The target is the flagellar assembly factor FliW from Hydrogenibacillus.

Target sequence: MASVDDPVITFRRGLPGFQTYTRWRLFEEAPPFYVLEAAEAPAVALPVANPYAFYPDYAFALPDDVKDRLGPWEAPEDAVVLAVVTVRSPKEASTINLRAPIVVNVRTRLGEQVVLEDVPYSTRMPLFPKRPEPAEGRG

Starting minibinder sequence: GKEELAKELESLYNRAEKAKKDEDSRAIHRIIAKFLKLIMKYPGEIPDEAFDFLIKIFEELLQ

Co-folded model of the target and the binder:
């Protein structure tokens, strides 16, 4: 189903920085990384990723009004969660926006960016979390 | 291992150069997605210069 002719996802409230583009296509080029492209202007695109691949404990409650706007829901697998990635040099400066996930109902083909309140996540979480360096006092 | 990574990086470089030549910003987003996946697959093995090159092309196409 993930091809260049995939059906459009409708974001009735737009996407970050692109409020006037409501029709987008999701390209599953290199999971867990994907590209959302605006249907009217494919050069307008957002790099996104599956946030659970990077932060397995990531969790939030979807507000009831968002649930209603994206419905109906038939199964848990109807929900796809994406997070905007900002790619920077050096690669360790790249970030993933866990505070404002993009939620898509793949059955209705509706999506919405949801800004989370009262969560321990930021818009600029490290994309590639690093292990702490070994202690300097190893000698 | 290293031979496979080198082949994948070369393929991405060639695709990025073509995207730059064609001013094809649509392609560069997809190339970046594949490069990020390579970073995950080969942690610590990709030179910073390879990443910086692709990011530079990405930035030029967005301007």
């Amino acid at each position: 189903m993930a091809s260049v002719d995939d059906p459009v996802i409708t974001f009735r409230r737009g996407l970050p920085g692109f409020q006037t583009y409501t029709r987008w296509r999701l390209f599953e080029e290199a999971p867990p990384f994907y590209v959302l492209e605006a249907a009217e202007a494919p050069a307008v695109a957002l790099p996104v990723a599956n946030p659970y691949a990077f932060y397995p404990d990531y969790a939030f409650a979807l507000p009831d009004d968002v649930k209603d706007r994206l419905g109906p829901w038939e199964a848990p697998e109807d929900a796809v969660v994406l997070a905007v990635v900002t790619v920077r040099s050096p690669k360790e400066a790249s970030t993933i926006n866990l505070r404002a996930p993009i939620v898509v109902n793949v059955r209705t083909r509706l999506g919405e960016q949801v800004v989370l309140e009262d969560v321990p996540y930021s818009t600029r979480m490290p994309l590639f979390p690093k292990r702490p360096e070994p202690a300097e006092g190893r000698g | 291992g290293k031979e496979e990574l080198a082949k994948e990086l070369e393929s991405l470089y060639n695709r990025a150069e073509k995207a730059k030549k064609d001013e094809d910003s649509r392609a560069i987003h997809r190339i970046i997605a594949k490069f990020l996946k390579l970073i995950m697959k080969y942690p610590g093995e990709i030179p910073d210069e390879a990443f910086d090159f692709l990011i530079k092309i990405f930035e030029e196409l967005l301007q």

Every structure and binding effect described here is computed, and none is measured.

## Step 1: L36W

The L36W variant's predicted affinity stays about level with that of the starting design, which remains the incumbent. On binder helix 2, L36 rests against target F33, V87 and F128. Tryptophan keeps F33 and V87 and reaches target V85, S94 and L127, but it gives up F128, and binder R30, I39 and F51 lose some packing. The gains and losses may simply cancel.

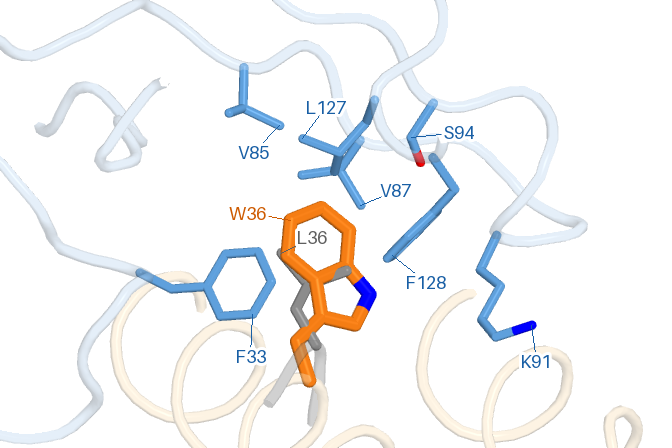
L36W, with the old side chain gray, the new one orange and target residues, including F33, V87 and F128, blue. Dashes in these pictures mark polar contacts in a single prediction; some don't hold up in repeat predictions, and the text doesn't count them.

## Step 2: I39P

Our calculations indicate that I39P disfavors complex formation. Binder I39 lies against target K91 and F128, and with proline there the binder cannot be placed reliably. Proline lacks a backbone amide hydrogen, so it probably disturbs helix 2.

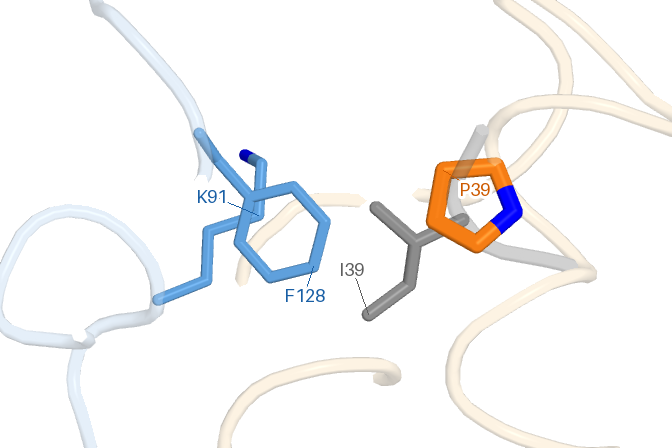
I39P beside target K91 and F128.

## Step 3: R26H, L36Y and F51M

Together, R26H, L36Y and F51M push predicted binding sharply downward. In the incumbent, R26 forms a salt bridge with target E37, L36 sits in a hydrophobic patch, and F51 on helix 3 meets target V87, S89 and K91. The variant has no trustworthy docked structure, and we cannot single out one replacement as the cause.

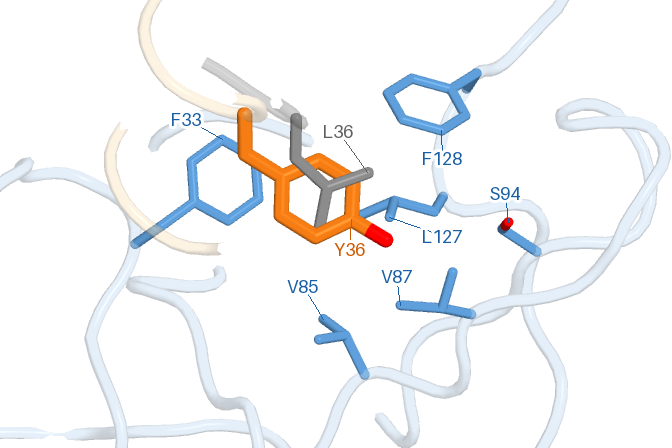
L36Y among target F33, V85, V87 and F128.

## Step 4: R26V, I39H and D52E

With R26V, I39H and D52E, predicted affinity rises far above the incumbent's, and all three replacements are carried forward. Valine gives up the salt bridge to target E37 and the contact with P42, and lies against E37 and A43 instead. Binder H39 keeps isoleucine's partners, target K91 and F128, while E52 preserves the hydrogen bond to target S89. These modest changes do not readily explain so large a gain, and this step alone cannot apportion the credit.

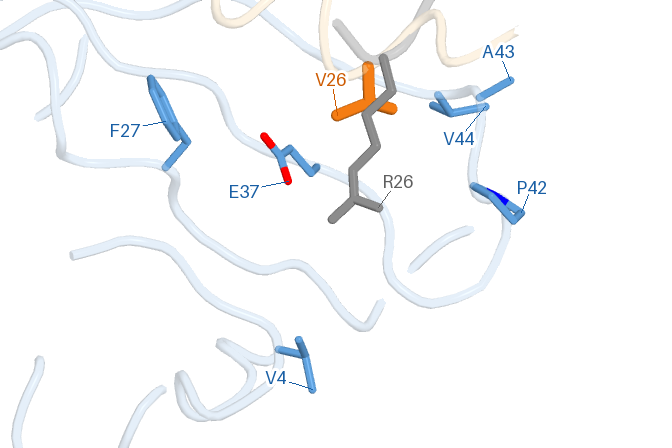
R26V near target E37, P42 and A43.

## Step 5: L36Y, D48Q and E52L

The calculations indicate that combining L36Y, D48Q and E52L strongly disfavors the complex. No dependable binding mode emerges. The incumbent's D48 pairs with target K91 and its E52 hydrogen-bonds to target S89, so stripping both acids from helix 3 is a plausible cause, although the tyrosine could also contribute.

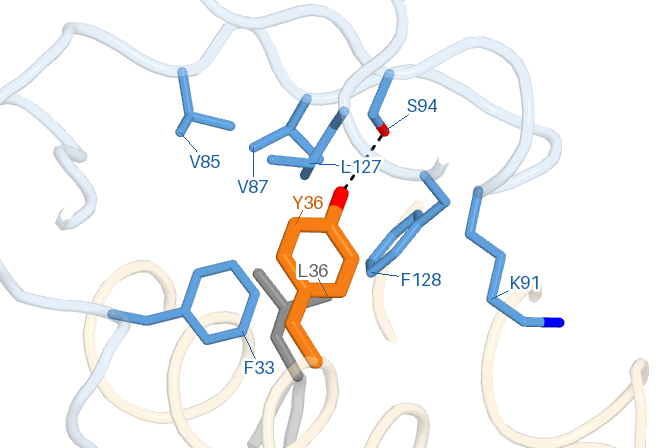
L36Y with target F33, V87, K91 and F128.

## Step 6: S25I, K34D and K37M

Basically, S25I, K34D and K37M drive modelled binding a long way down. On helix 2, position 25 still only grazes target A43, and methionine keeps lysine's contact with target A30. The clearest change is at binder 34, where aspartate loses the packing against target F27 and the salt bridge to target E29. Putting an acid near that glutamate is my main suspect, but it is not tested alone.

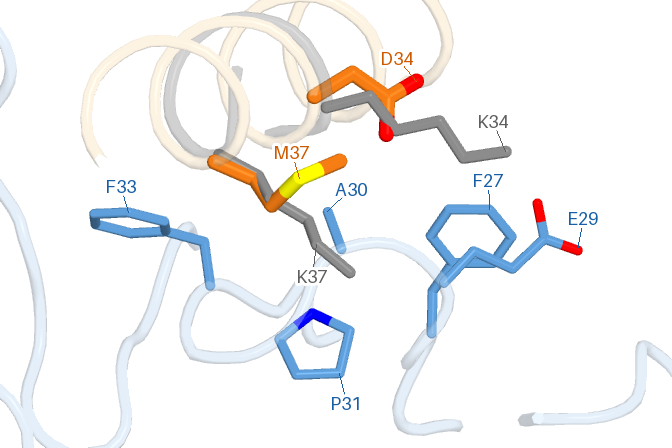
K37M and K34D beside target F27, E29, A30 and P31.

## Step 7: V26S

The V26S variant's expected affinity sinks far below the incumbent's. Serine adds a hydrogen bond to target E37 but loses the contact with target A43. Compact nonpolar packing appears to be worth more here than a polar bond that must compete with water.

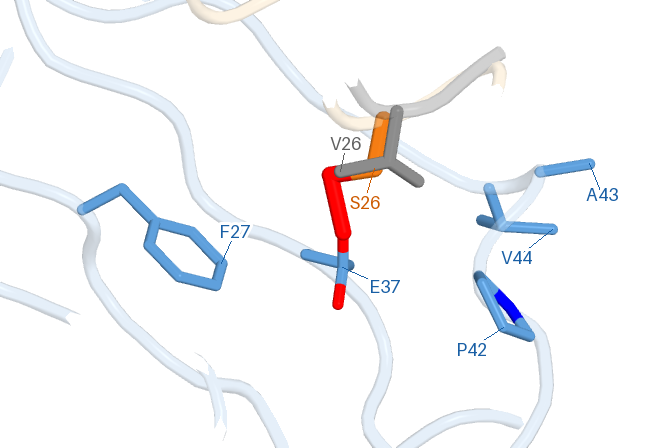
V26S next to target E37 and A43.

## Step 8: M40Q

By our calculations, M40Q heavily disfavors association. Binder M40, late in helix 2, nestles against target P32, F33 and F54, whereas glutamine retains only P32. The two side chains are similar in length, so the likely problem is a polar amide facing aromatic rings.

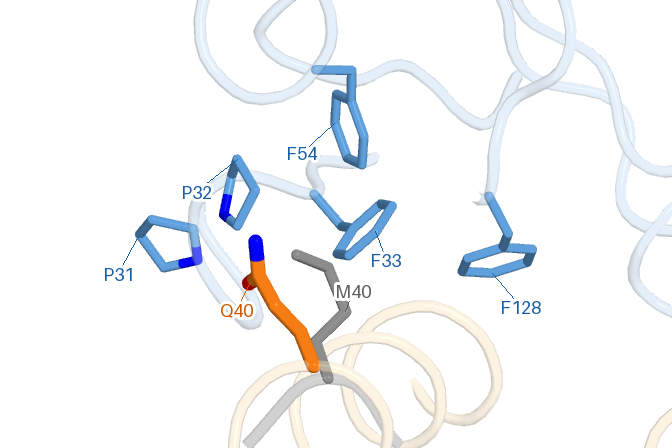
M40Q with target P32, F33 and F54.

## Step 9: V26R

V26R sends predicted binding steeply downward. Restoring the original arginine recovers the salt bridge to target E37 and the packing with P42, at the expense of A43. This reversal isolates position 26 and shows that valine matters greatly to the incumbent. As with serine, a polar partner for E37 seems a poor exchange for a small hydrophobic side chain.

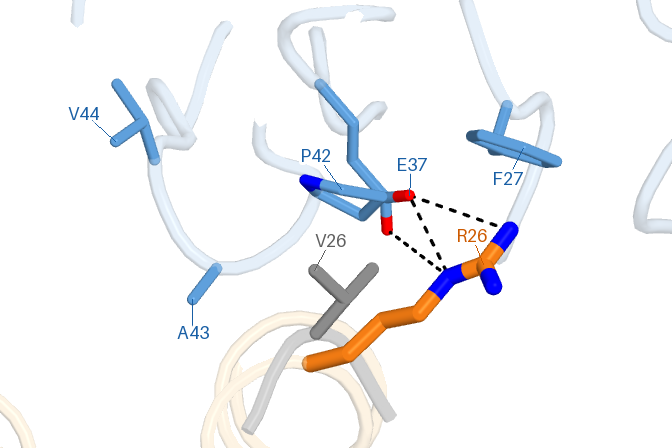
V26R near target E37, P42 and A43.

## Step 10: D48Q

The computed affinity of the D48Q variant falls far below the incumbent's. Aspartate forms a salt bridge with target K91, which neutral glutamine hardly reaches, and binder E52 also loses its hydrogen bond to target S89. This charge pair may hold helix 3 in register with the target loop.

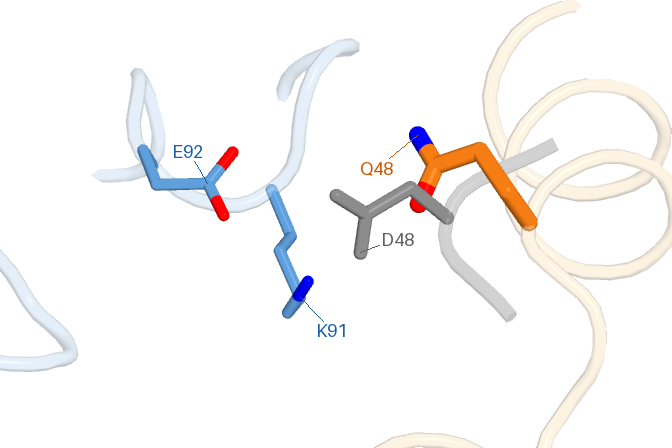
D48Q beside target K91 and E92.

## Step 11: A33Y

Our calculations have A33Y strongly disfavoring complex formation. Binder A33, in the middle of helix 2, is in faint contact with target F27, A30, F33 and V35. Tyrosine leaves the binder's placement uncertain, perhaps because the helix approaches too closely to accommodate a ring.

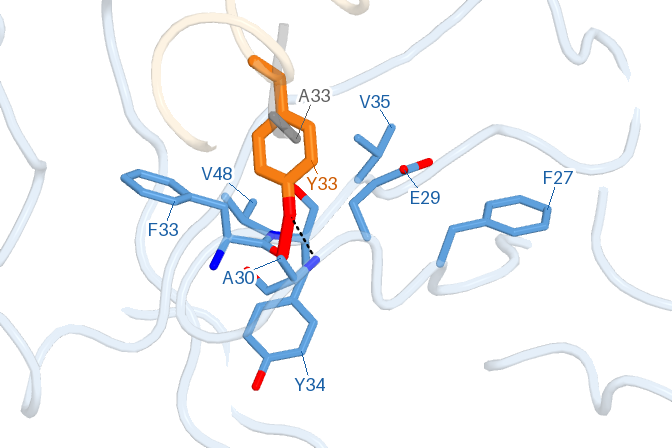
Binder A33Y among target F27, A30, F33 and V35.

## Step 12: K37H

Basically, K37H pushes predicted binding upward, and the variant becomes the incumbent. Histidine keeps the packing against target A30 and adds a hydrogen bond to the backbone of target P31, while binder K56 gains contact with target S89. Lysine makes that backbone bond in some earlier models, so the shorter histidine may just hold it at less cost in flexibility.

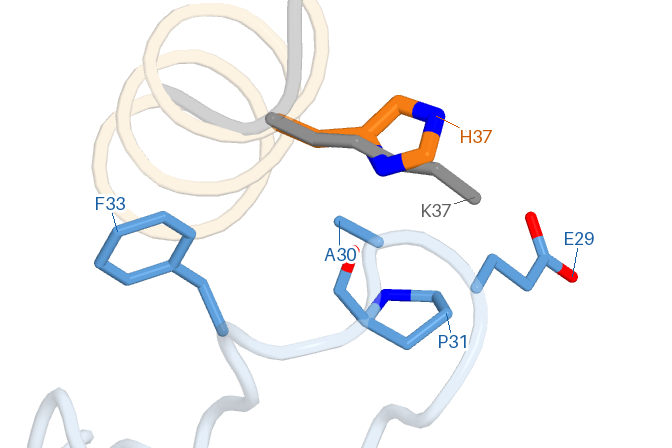
K37H next to target A30 and P31.

## Step 13: E59W

The E59W variant's modelled affinity stays roughly level, and the incumbent stands. On binder helix 3, E59 only brushes target V87, R88 and S89. Tryptophan finds no consistent contact, and binder K56 loses its contact with S89, so the added bulk seems to buy nothing.

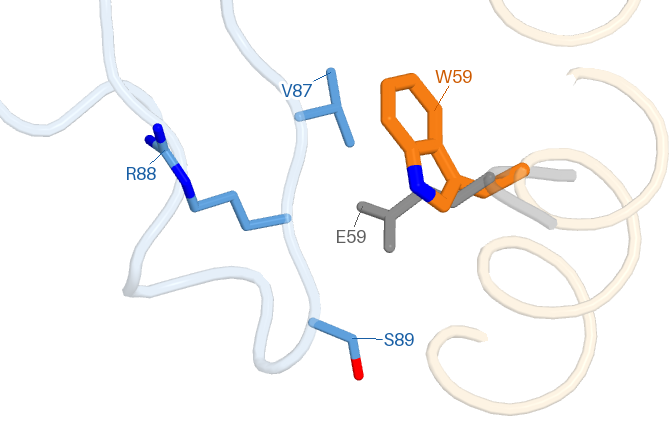
E59W near target V87, R88 and S89.

## Step 14: E59L

The calculations indicate that E59L favors complex formation, so it is carried forward. Leucine settles against target V87 and R88, and further packing appears between binder I32 and target V87, binder L36 and target F128, and binder I55 and target S89. Since tryptophan brings no benefit, shape probably matters here as well as hydrophobicity.

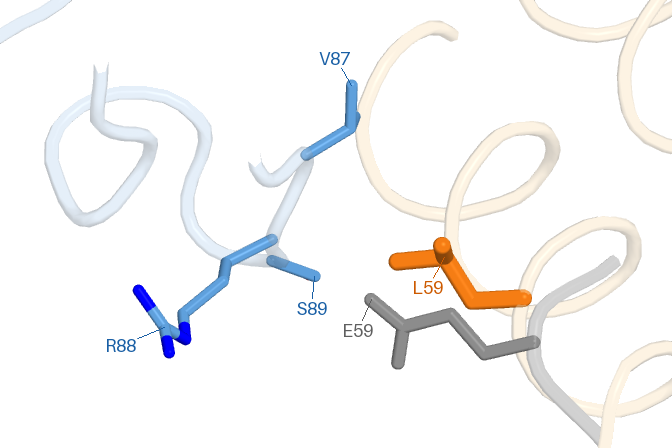
E59L near target V87, R88 and S89.

## Step 15: A33F

A33F pulls expected binding far down. The ring reaches much more of the target than alanine does, touching F33, Y34, V35, P47 and V85, but binder L36 loses target F128 and binder I55 loses target S89. Taken with the tyrosine result, this suggests that bulk here wedges the binder out of its preferred seating.

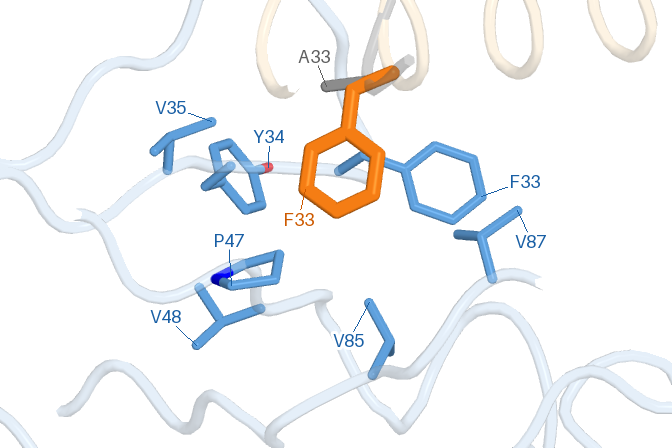
Binder A33F among target F33, Y34, V35, P47 and V85.

## Step 16: F51Q

The F51Q variant's predicted affinity drops far below the incumbent's. Binder F51 lies against target K91, and glutamine yields no convincing complex. The ring may be needed to cover the lysine's aliphatic stem, to support the binder's own fold, or both.

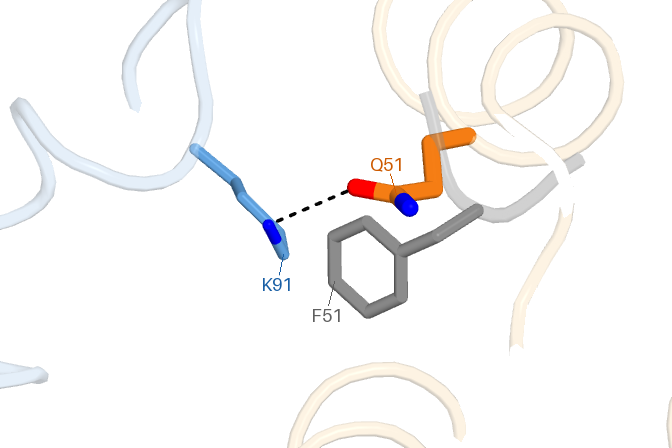
F51Q beside target K91.

## Step 17: L36M

Our calculations find L36M about neutral toward complex formation, so leucine stays. Methionine touches the same target residues, F33, V87 and F128, as one might expect of a flexible hydrophobic side chain of similar size.

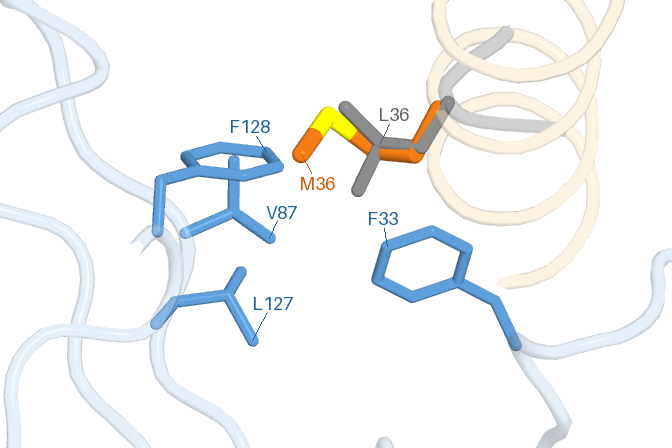
L36M with target F33, V87 and F128.

## Step 18: V26L, H29W and F51D

In combination, V26L, H29W and F51D push computed binding sharply downward. The incumbent's V26 meets target E37 and A43, its H29 lies across target V35, A45 and P47, and its F51 covers target K91. With no reliable arrangement for the variant, we cannot distinguish possible crowding along helix 2 from the loss of the ring on helix 3.

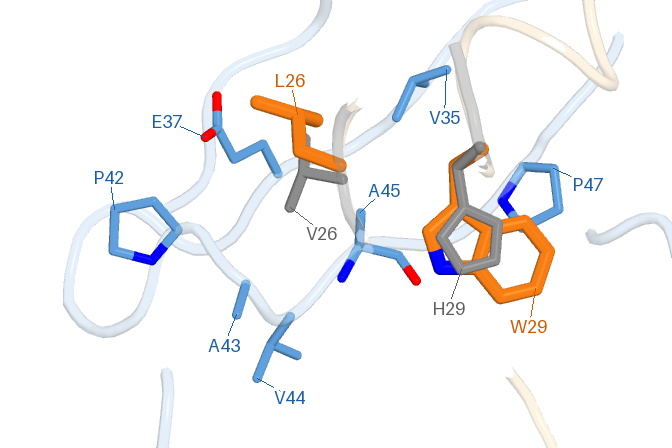
H29W and V26L with target V35, E37, A43, A45 and P47.

## The final design

The best design is the incumbent from step 14, carrying R26V, K37H, I39H, D52E and E59L. It is predicted to bind far better than the starting design, and its interface is modelled with confidence.

Final sequence: GKEELAKELESLYNRAEKAKKDEDSVAIHRIIAKFLHLHMKYPGEIPDEAFEFLIKIFLELLQ

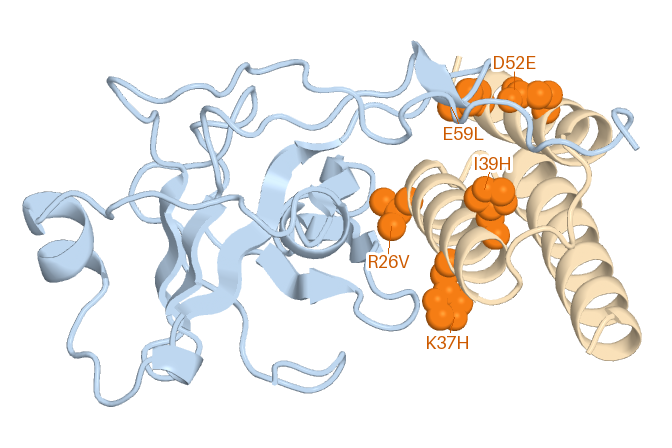
The whole final complex, with the target pale blue, the binder pale orange and the side chains that differ from the start as orange spheres.

## What FliW wants from a binder

Along binder helix 2, the predictions favor close, largely nonpolar packing. Position 26 prefers valine to serine or arginine, even though both can bond to target E37. Position 33 does best as a small alanine, and M40 supplies a hydrophobic side chain for target F33 and F54. Position 36 is more forgiving, with leucine, methionine and tryptophan about equal. Histidine is preferred to lysine at 37, beside the backbone of target P31. Binder H29 and the salt bridge from binder R30 to target E37 persist, though neither is tested alone.

Along helix 3, the predictions favor an acid at 48 and phenylalanine at 51, both facing target K91, and leucine at 59 against target V87 and R88. Binder E52 hydrogen-bonds to target S89 and the K91 backbone but sits near the like-charged E92, and its separate contribution, like that of binder H39, is unresolved.

The models argue against proline at binder position 39, aromatic rings at 33, glutamine at 40, 48 or 51, and possibly an acid at 34. Extra contacts are no guarantee of better predicted binding, and they seem to help most when the rest of the interface stays seated.